Designing a helical minibinder against a bacterial zinc finger protein

A protein surface built from strands and loops poses an awkward chemical problem. On this one, greasy side chains lay among hydroxyl groups, backbone amides and positive charges, so a binder had to cover the first without depriving the others of partners. The target was a zinc finger protein from Eubacteriales, or possibly one domain of it.

The target sequence was: MNKSREIVCIVCPNGCRMNVAYDENNEVTLVENASCKKGEEYAVNEIQFPKRSITSTVGVINGVLPLVSVRTDKPIPKEKISAALDEIKKIRLEAPVTFHQIIINDLLGTGAQLISTKEVTKVEKL

The starting binder, 86 residues long, was: SKKALVELVKEVLEEVAESGAETLEEIREELAKILRRRRRRQGVPISEQQEEIIIEELAIMMYEAGPDPYEVLANAIDNMVDILLR

Predicted complex (target, then binder):
């Protein structure tokens, strides 16, 4: 069964609109309207290696709030999302947490950072 | 229970997404309205502090999420509830 998808190339300023045909296994069978090889490779990559941004929450120790939201700074491969969420689930941060604090510099070798989306100040004990 | 709170939060997320709220403030306001209404209907006991945390963190996650927030946020909701009910 063939599927198709329109993909707009972001590799160069031309912004080629490509039509990409692929099978049920996400293997590309045809790329139409690619002006260059890099555009064709981009289109193939977008179909064969789908990516998504992720967001989650992690626990915060000694913070005014017991948790903070986190996200990846860019999309990661779809097949790595489950492992990434498992790794994120294990994280516990010590307050203070600063806005956009880098929690993991290279999440599972994807090149994406895991960052906080909010500041959490340390609770003051009297 | 944990499962009841997770289900409630997921339902609230879906309704807020359908509302068309776009700014962080709009999302927060819709979440607060919808969460409080649905919580009363389902009777899930959480504190006012827990409710405020859920509203704020969900609003941030929805605002920061990419074009397909529901699949990714389902796991985040589980984590959030685990932490809050600990």
């Amino acid at each position: 069964m063939n599927k198709s998808r329109e993909i707009v190339c972001i590799v160069c300023p031309n912004g080629c609109r490509m039509n990409v045909a692929y099978d049920e296994n996400n293997e590309v069978t045809l790329v139409e309207n690619a002006s260059c090889k890099k555009g064709e490779e981009y289109a193939v990559n977008e179909i064969q290696f789908p990516k998504r941004s992720i967001t989650s929450t992690v626990g915060v120790i000694n913070g005014v709030l017991p948790l903070v939201s986190v996200r990846t700074d860019k999309p990661i491969p779809k097949e790595k999302i489950s492992a990434a969420l498992d790794e994120i689930k294990k994280i516990r941060l010590e307050a203070p947490v600063t806005f956009h604090q880098i929690i993991i510099n290279d999440l599972l070798g994807t090149g994406a950072q895991l960052i906080s989306t909010k500041e959490v100040t340390k609770v003051e004990k009297l | 229970s944990k499962k009841a709170l997770v289900e409630l939060v997921k339902e609230v997320l879906e309704e807020v997404a359908e509302s068309g709220a776009e700014t962080l403030e709009e999302i927060r306001e819709e979440l607060a309205k919808i969460l409080r209404r649905r919580r009363r209907r389902q009777g899930v006991p959480i504190s006012e502090q827990q409710e405020e945390i859920i509203i704020e963190e969900l609003a941030i996650m929805m605002y920061e999420a990419g074009p397909d927030p529901y699949e990714v946020l389902a796991n985040a909701i589980d984590n959030m509830v685990d932490i809050l009910l600990r």

Every structure and binding effect here was computed rather than measured, and any of them could be mistaken. The binder met the target mainly through its third and fourth helices, and each round made one replacement in the running best.

The first round put isoleucine in place of the binder's Val72, which sat on helix 4 against the target's Ile54. On assessment, this binder was predicted to outperform the starting design, and it became the running best. Isoleucine kept that contact and also reached the target's Ile81, so its extra carbon probably filled out a hydrophobic patch.

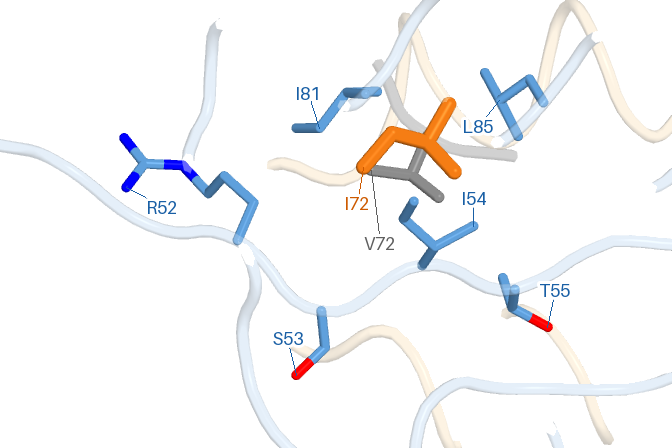
Isoleucine (orange) in place of the binder's Val72 (gray), with target residues including Ile54, Ile81 and Leu85 in blue. The close-ups each come from a single predicted structure, whose polar contacts are dashed; the text follows the consensus of the predictions, so the two can differ.

Next came lysine in place of the binder's Ala76, a helix 4 residue resting on the target's Ser56. As long as this lysine was included, the binder was expected to fall far short of the running best, so alanine stayed. No reliable bound arrangement emerged. A long, charged side chain probably could not fit where a methyl group had been.

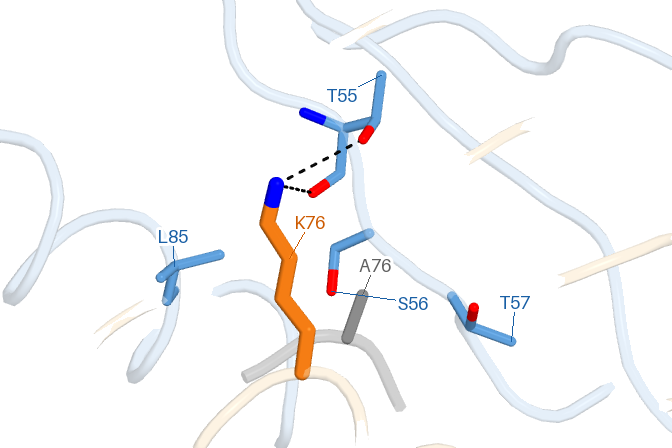
Lysine in place of the binder's Ala76, with the target's Thr55, Ser56, Thr57 and Leu85.

Round three tried lysine in place of the binder's Leu84, which lay near the end of helix 4, against the target's Leu67. Versus the running best, predicted binding was far weaker, and leucine was retained. The complex could not be modelled with confidence, plausibly because a charge had intruded on a contact between hydrocarbon side chains.

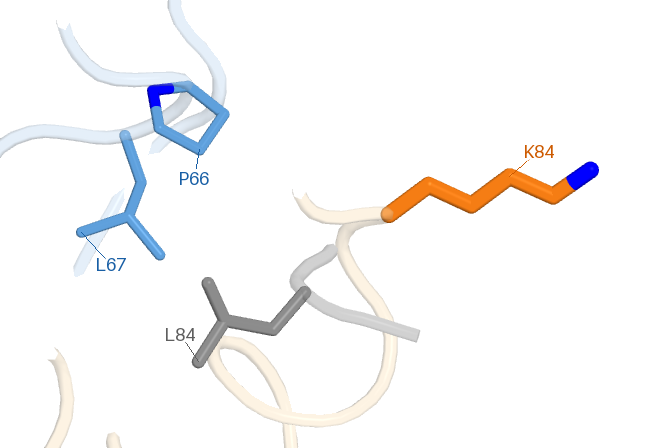
Lysine in place of the binder's Leu84, with the target's Pro66 and Leu67.

On helix 3, threonine went in place of the binder's Ile53, which covered the target's Leu65, Pro66 and Leu67. Predicted affinity went down, and the replacement was dropped. Threonine held on to Leu67 alone. Although it branches as isoleucine does, it was probably too short and too polar to cover this greasy stretch.

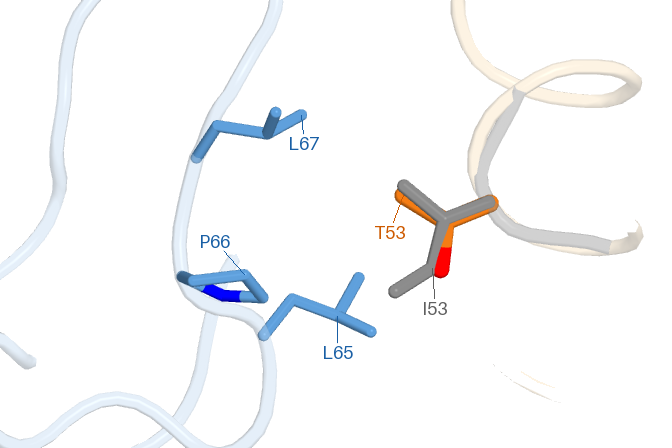
Threonine in place of the binder's Ile53, with the target's Leu65, Pro66 and Leu67.

Round five put aspartate in place of the binder's Glu57 on helix 3. The glutamate leaned on the target's Leu67, hydrogen-bonded to both the backbone and side chain of Ser69, and formed a salt bridge with Lys118. The calculations indicated that aspartate favored complex formation, and it joined Ile72 in the running best. It kept these interactions except the bond to the serine side chain. Elsewhere, the binder's Ile60 and Glu64 gained contact with the target's Lys118 and Thr117, respectively, while its Met80 eased off the target's Thr57. The shorter acid may have let helix 3 settle closer.

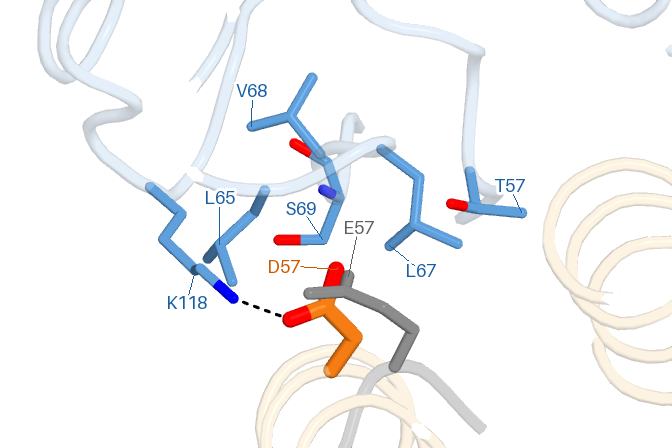
Aspartate in place of the binder's Glu57, with target residues including Leu67, Ser69 and Lys118.

Then came serine in place of the binder's Ala76, the helix 4 methyl group against the target's Ser56. Once assessed, the binder was predicted to underperform the running best, and alanine remained. Serine hydrogen-bonded to the target's Ser56 and the backbone of Thr55, but the binder's Ile72 lost its packing against the target's Ile54 and Thr55. The new bonds apparently did not repay the lost packing and the cost of taking a hydroxyl out of water.

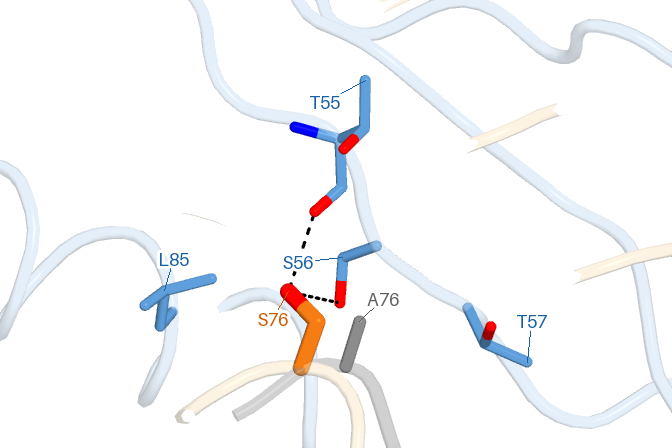
Serine in place of the binder's Ala76, with the target's Thr55, Ser56, Thr57 and Leu85.

Round seven tried methionine in place of the binder's Ile53, on helix 3 over the target's Leu65, Pro66 and Leu67. With methionine present, the binder was expected to trail the running best by a wide margin, and isoleucine was kept. There was no trustworthy pose to inspect. Taken with the threonine result, this suggested that the site needed isoleucine's shape as well as its greasiness.

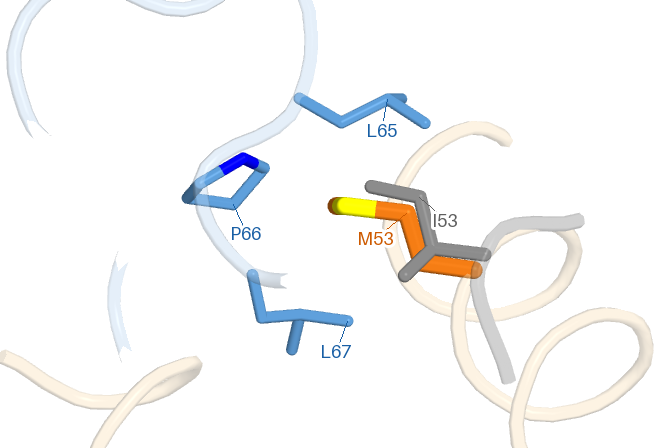
Methionine in place of the binder's Ile53, with the target's Leu65, Pro66 and Leu67.

The next replacement was aspartate in place of the binder's Asn79, which reached from helix 4 to hydrogen-bond with the target's Ser56 and lie against Lys89. Compared with the running best, modelled binding was much weaker, so asparagine stayed. The binder's placement became uncertain. An acid near a lysine might have looked attractive, but aspartate lacks the amide's hydrogen bond donor and is costlier to bury, and either could have mattered.

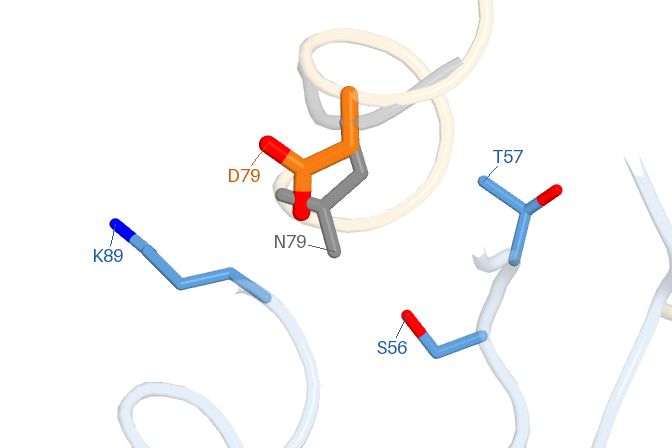
Aspartate in place of the binder's Asn79, with the target's Ser56, Thr57 and Lys89.

Round nine put leucine in place of the binder's Glu64, a helix 3 residue that touched the target's Thr117 and made a salt bridge with Arg71. Predicted affinity stayed about level, and the running best was unchanged. Leucine touched both residues without the charge pairing. Other contacts shifted: the binder's Asp57, for example, traded its salt bridge with the target's Lys118 for a hydrogen bond to Thr57. The bridge to Arg71 seemed dispensable.

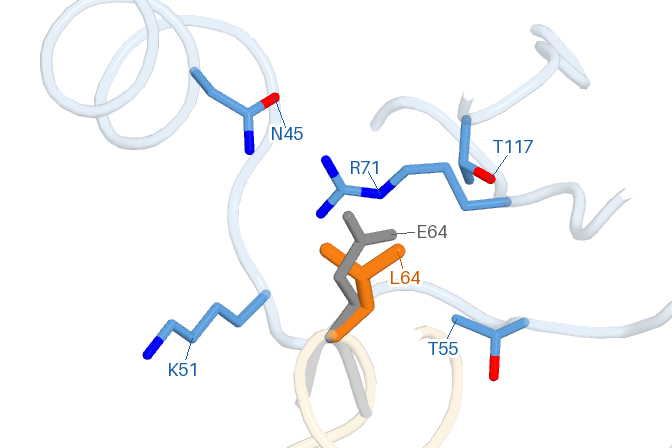
Leucine in place of the binder's Glu64, with the earlier binder overlaid on the new pose and target residues including Arg71 and Thr117.

Glycine then went in place of the binder's Met61, which stretched from helix 3 across the target's Thr55 and Ser56. The calculations indicated that this disfavored complex formation, and methionine was retained. Glycine only grazed the target's Thr55 and Ser69, and the binder's Asp57 made the same trade as in the previous round. Removing the side chain probably left a hollow and may have loosened the helix.

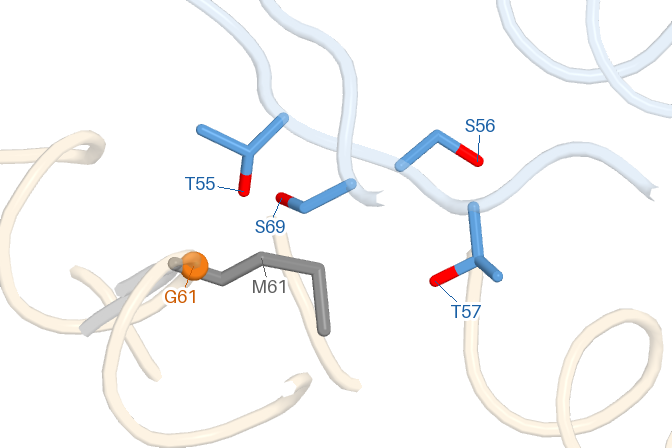
Glycine in place of the binder's Met61, with the target's Thr55, Ser56, Thr57 and Ser69.

Round eleven tried aspartate in place of the binder's Glu64, still paired with the target's Arg71 and touching Thr117. The assessment predicted performance much like that of the running best, so glutamate stayed. Aspartate preserved the packing and salt bridge with Arg71 but no longer reached Thr117, a loss that appeared to cost little.

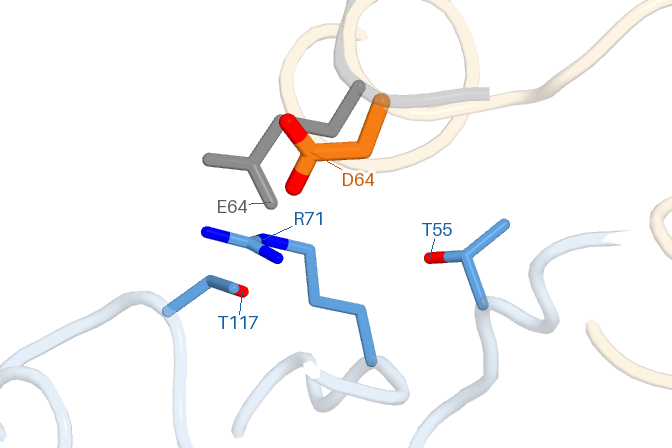
Aspartate in place of the binder's Glu64, with the target's Thr55, Arg71 and Thr117.

Next was lysine in place of the binder's Met80 on helix 4, which by then only brushed the target's Thr57 and Leu67. As long as it carried this lysine, the binder was expected to do far worse than the running best, and the replacement was discarded. No dependable complex was found. Such light contacts hardly explained so large an effect, though burying a charge or disturbing the binder's own packing might have.

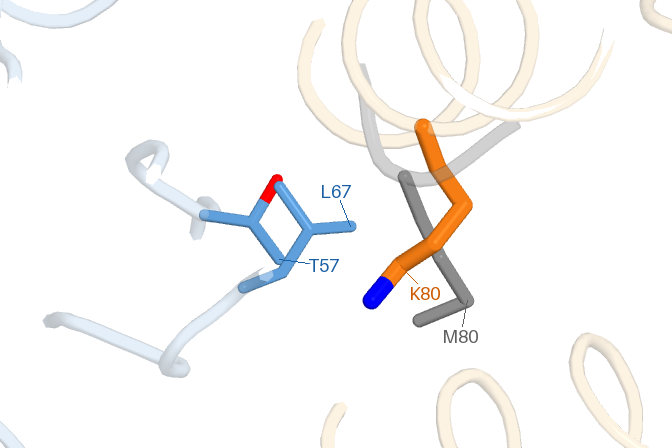
Lysine in place of the binder's Met80, with the target's Thr57 and Leu67.

Round thirteen put histidine in place of the binder's Glu64, the helix 3 acid that bridged to the target's Arg71 and touched Thr117. Against the running best, predicted binding was far stronger, and His64 was carried forward with Asp57 and Ile72. Histidine lay against the same residues without a salt bridge, and the binder's Met80 regained the target's Thr57. Leucine had done as much for no gain, so these contacts alone did not explain the result. Perhaps the flat, polar ring suited arginine's flat guanidinium group better than leucine or either acid did.

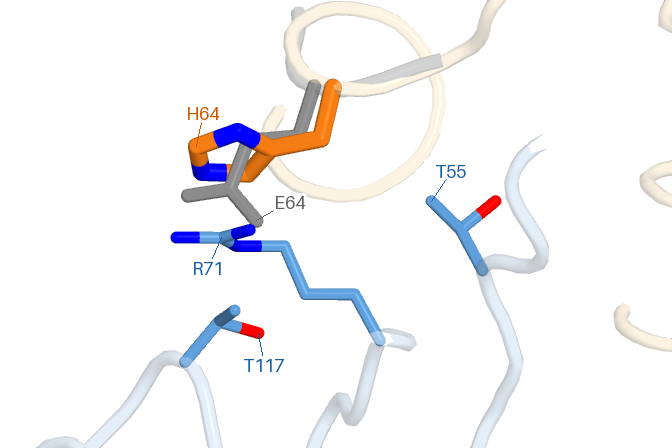
Histidine in place of the binder's Glu64, with the target's Thr55, Arg71 and Thr117.

On helix 2, lysine went in place of the binder's Arg28, which had no lasting contact with the target. Computed affinity was essentially flat, and arginine remained. Lysine found no steady partner either, although the binder's Glu56 came to rest on the target's Lys118. Exchanging positive residues away from the interface presumably changed little.

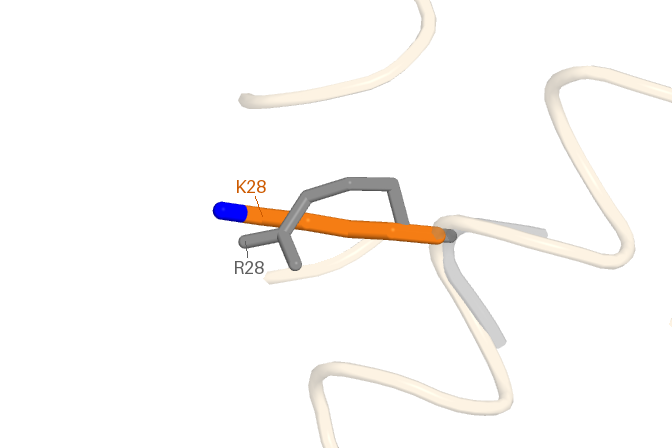
Lysine in place of the binder's Arg28, with no target residue near enough to be drawn.

Round fifteen tried valine in place of the binder's Asp68, a loop residue that had begun in a salt bridge with the target's Arg52 but now scarcely reached it. The calculations indicated that valine strongly disfavored complex formation, so aspartate stayed. Valine just skimmed the target's Ser53, while the binder's Pro69 moved against the target's Arg52. These small shifts left the size of the loss unexplained. Aspartate may have supported the loop's shape or attracted the arginine from a distance.

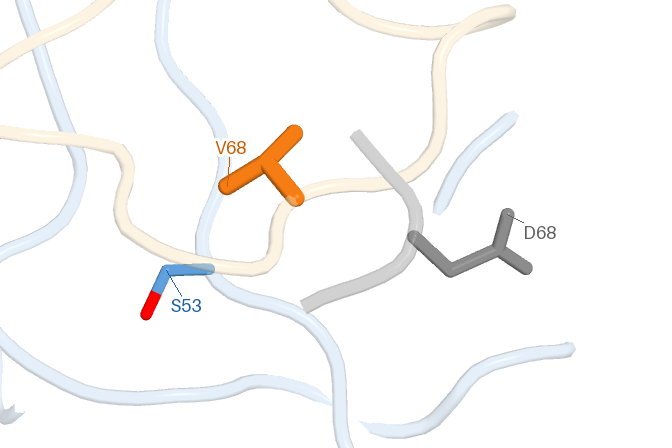
Valine in place of the binder's Asp68, with the earlier binder overlaid on the new pose beside the target's Ser53.

Histidine then went in place of the binder's Glu56, a helix 3 residue in glancing contact with the target's Lys118. When assessed, this binder was predicted to perform like the running best, which was left as it was. Histidine lay more fully against the lysine, and the added packing may have merely offset the lost negative charge.

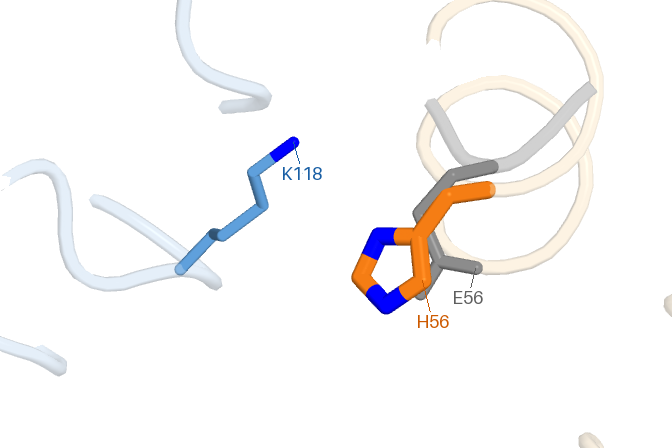
Histidine in place of the binder's Glu56, with the target's Lys118.

The best design overall came from round thirteen and carried aspartate in place of Glu57, histidine in place of Glu64 and isoleucine in place of Val72. It was predicted to bind far better than the starting design, and its interface was modelled with confidence.

Its sequence was: SKKALVELVKEVLEEVAESGAETLEEIREELAKILRRRRRRQGVPISEQQEEIIIEDLAIMMYHAGPDPYEILANAIDNMVDILLR

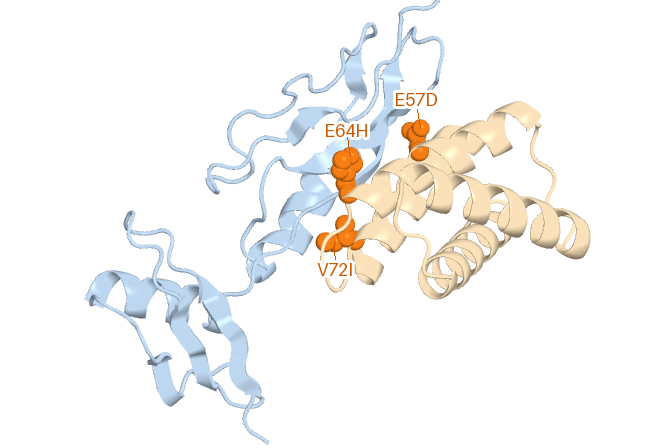
The whole final complex, with the target in pale blue, the binder in pale orange and the side chains that differed from the start as orange spheres.

What the predictions favored was, first, hydrophobic cover around the target's Leu67, supplied by the binder's Ile53, Met80, Ile83 and Leu84, although Ile83 was never varied. They also favored the bulk of the binder's Met61 over the target's Thr55 and Ser56, a small alanine at binder position 76, and isoleucine at 72 to span the target's Ile54 and Ile81. Among the binder's polar positions, they preferred a short acid at 57, facing the target's Ser69 backbone and Lys118, a neutral amide at 79, facing Ser56, and histidine at 64, against Arg71 and Thr117. Aspartate was preferred to valine at loop position 68.

The predictions argued against lysine at binder positions 76, 80 and 84, aspartate at 79, threonine or methionine at 53, and glycine at 61, and were indifferent to the replacements tried at 28 and 56. Extra hydrogen bonds from serine at 76 came with a predicted loss, while a large predicted gain at 64 came with giving up a salt bridge. On this surface, the models appeared to favor a side chain's fit over the mere addition of polar bonds.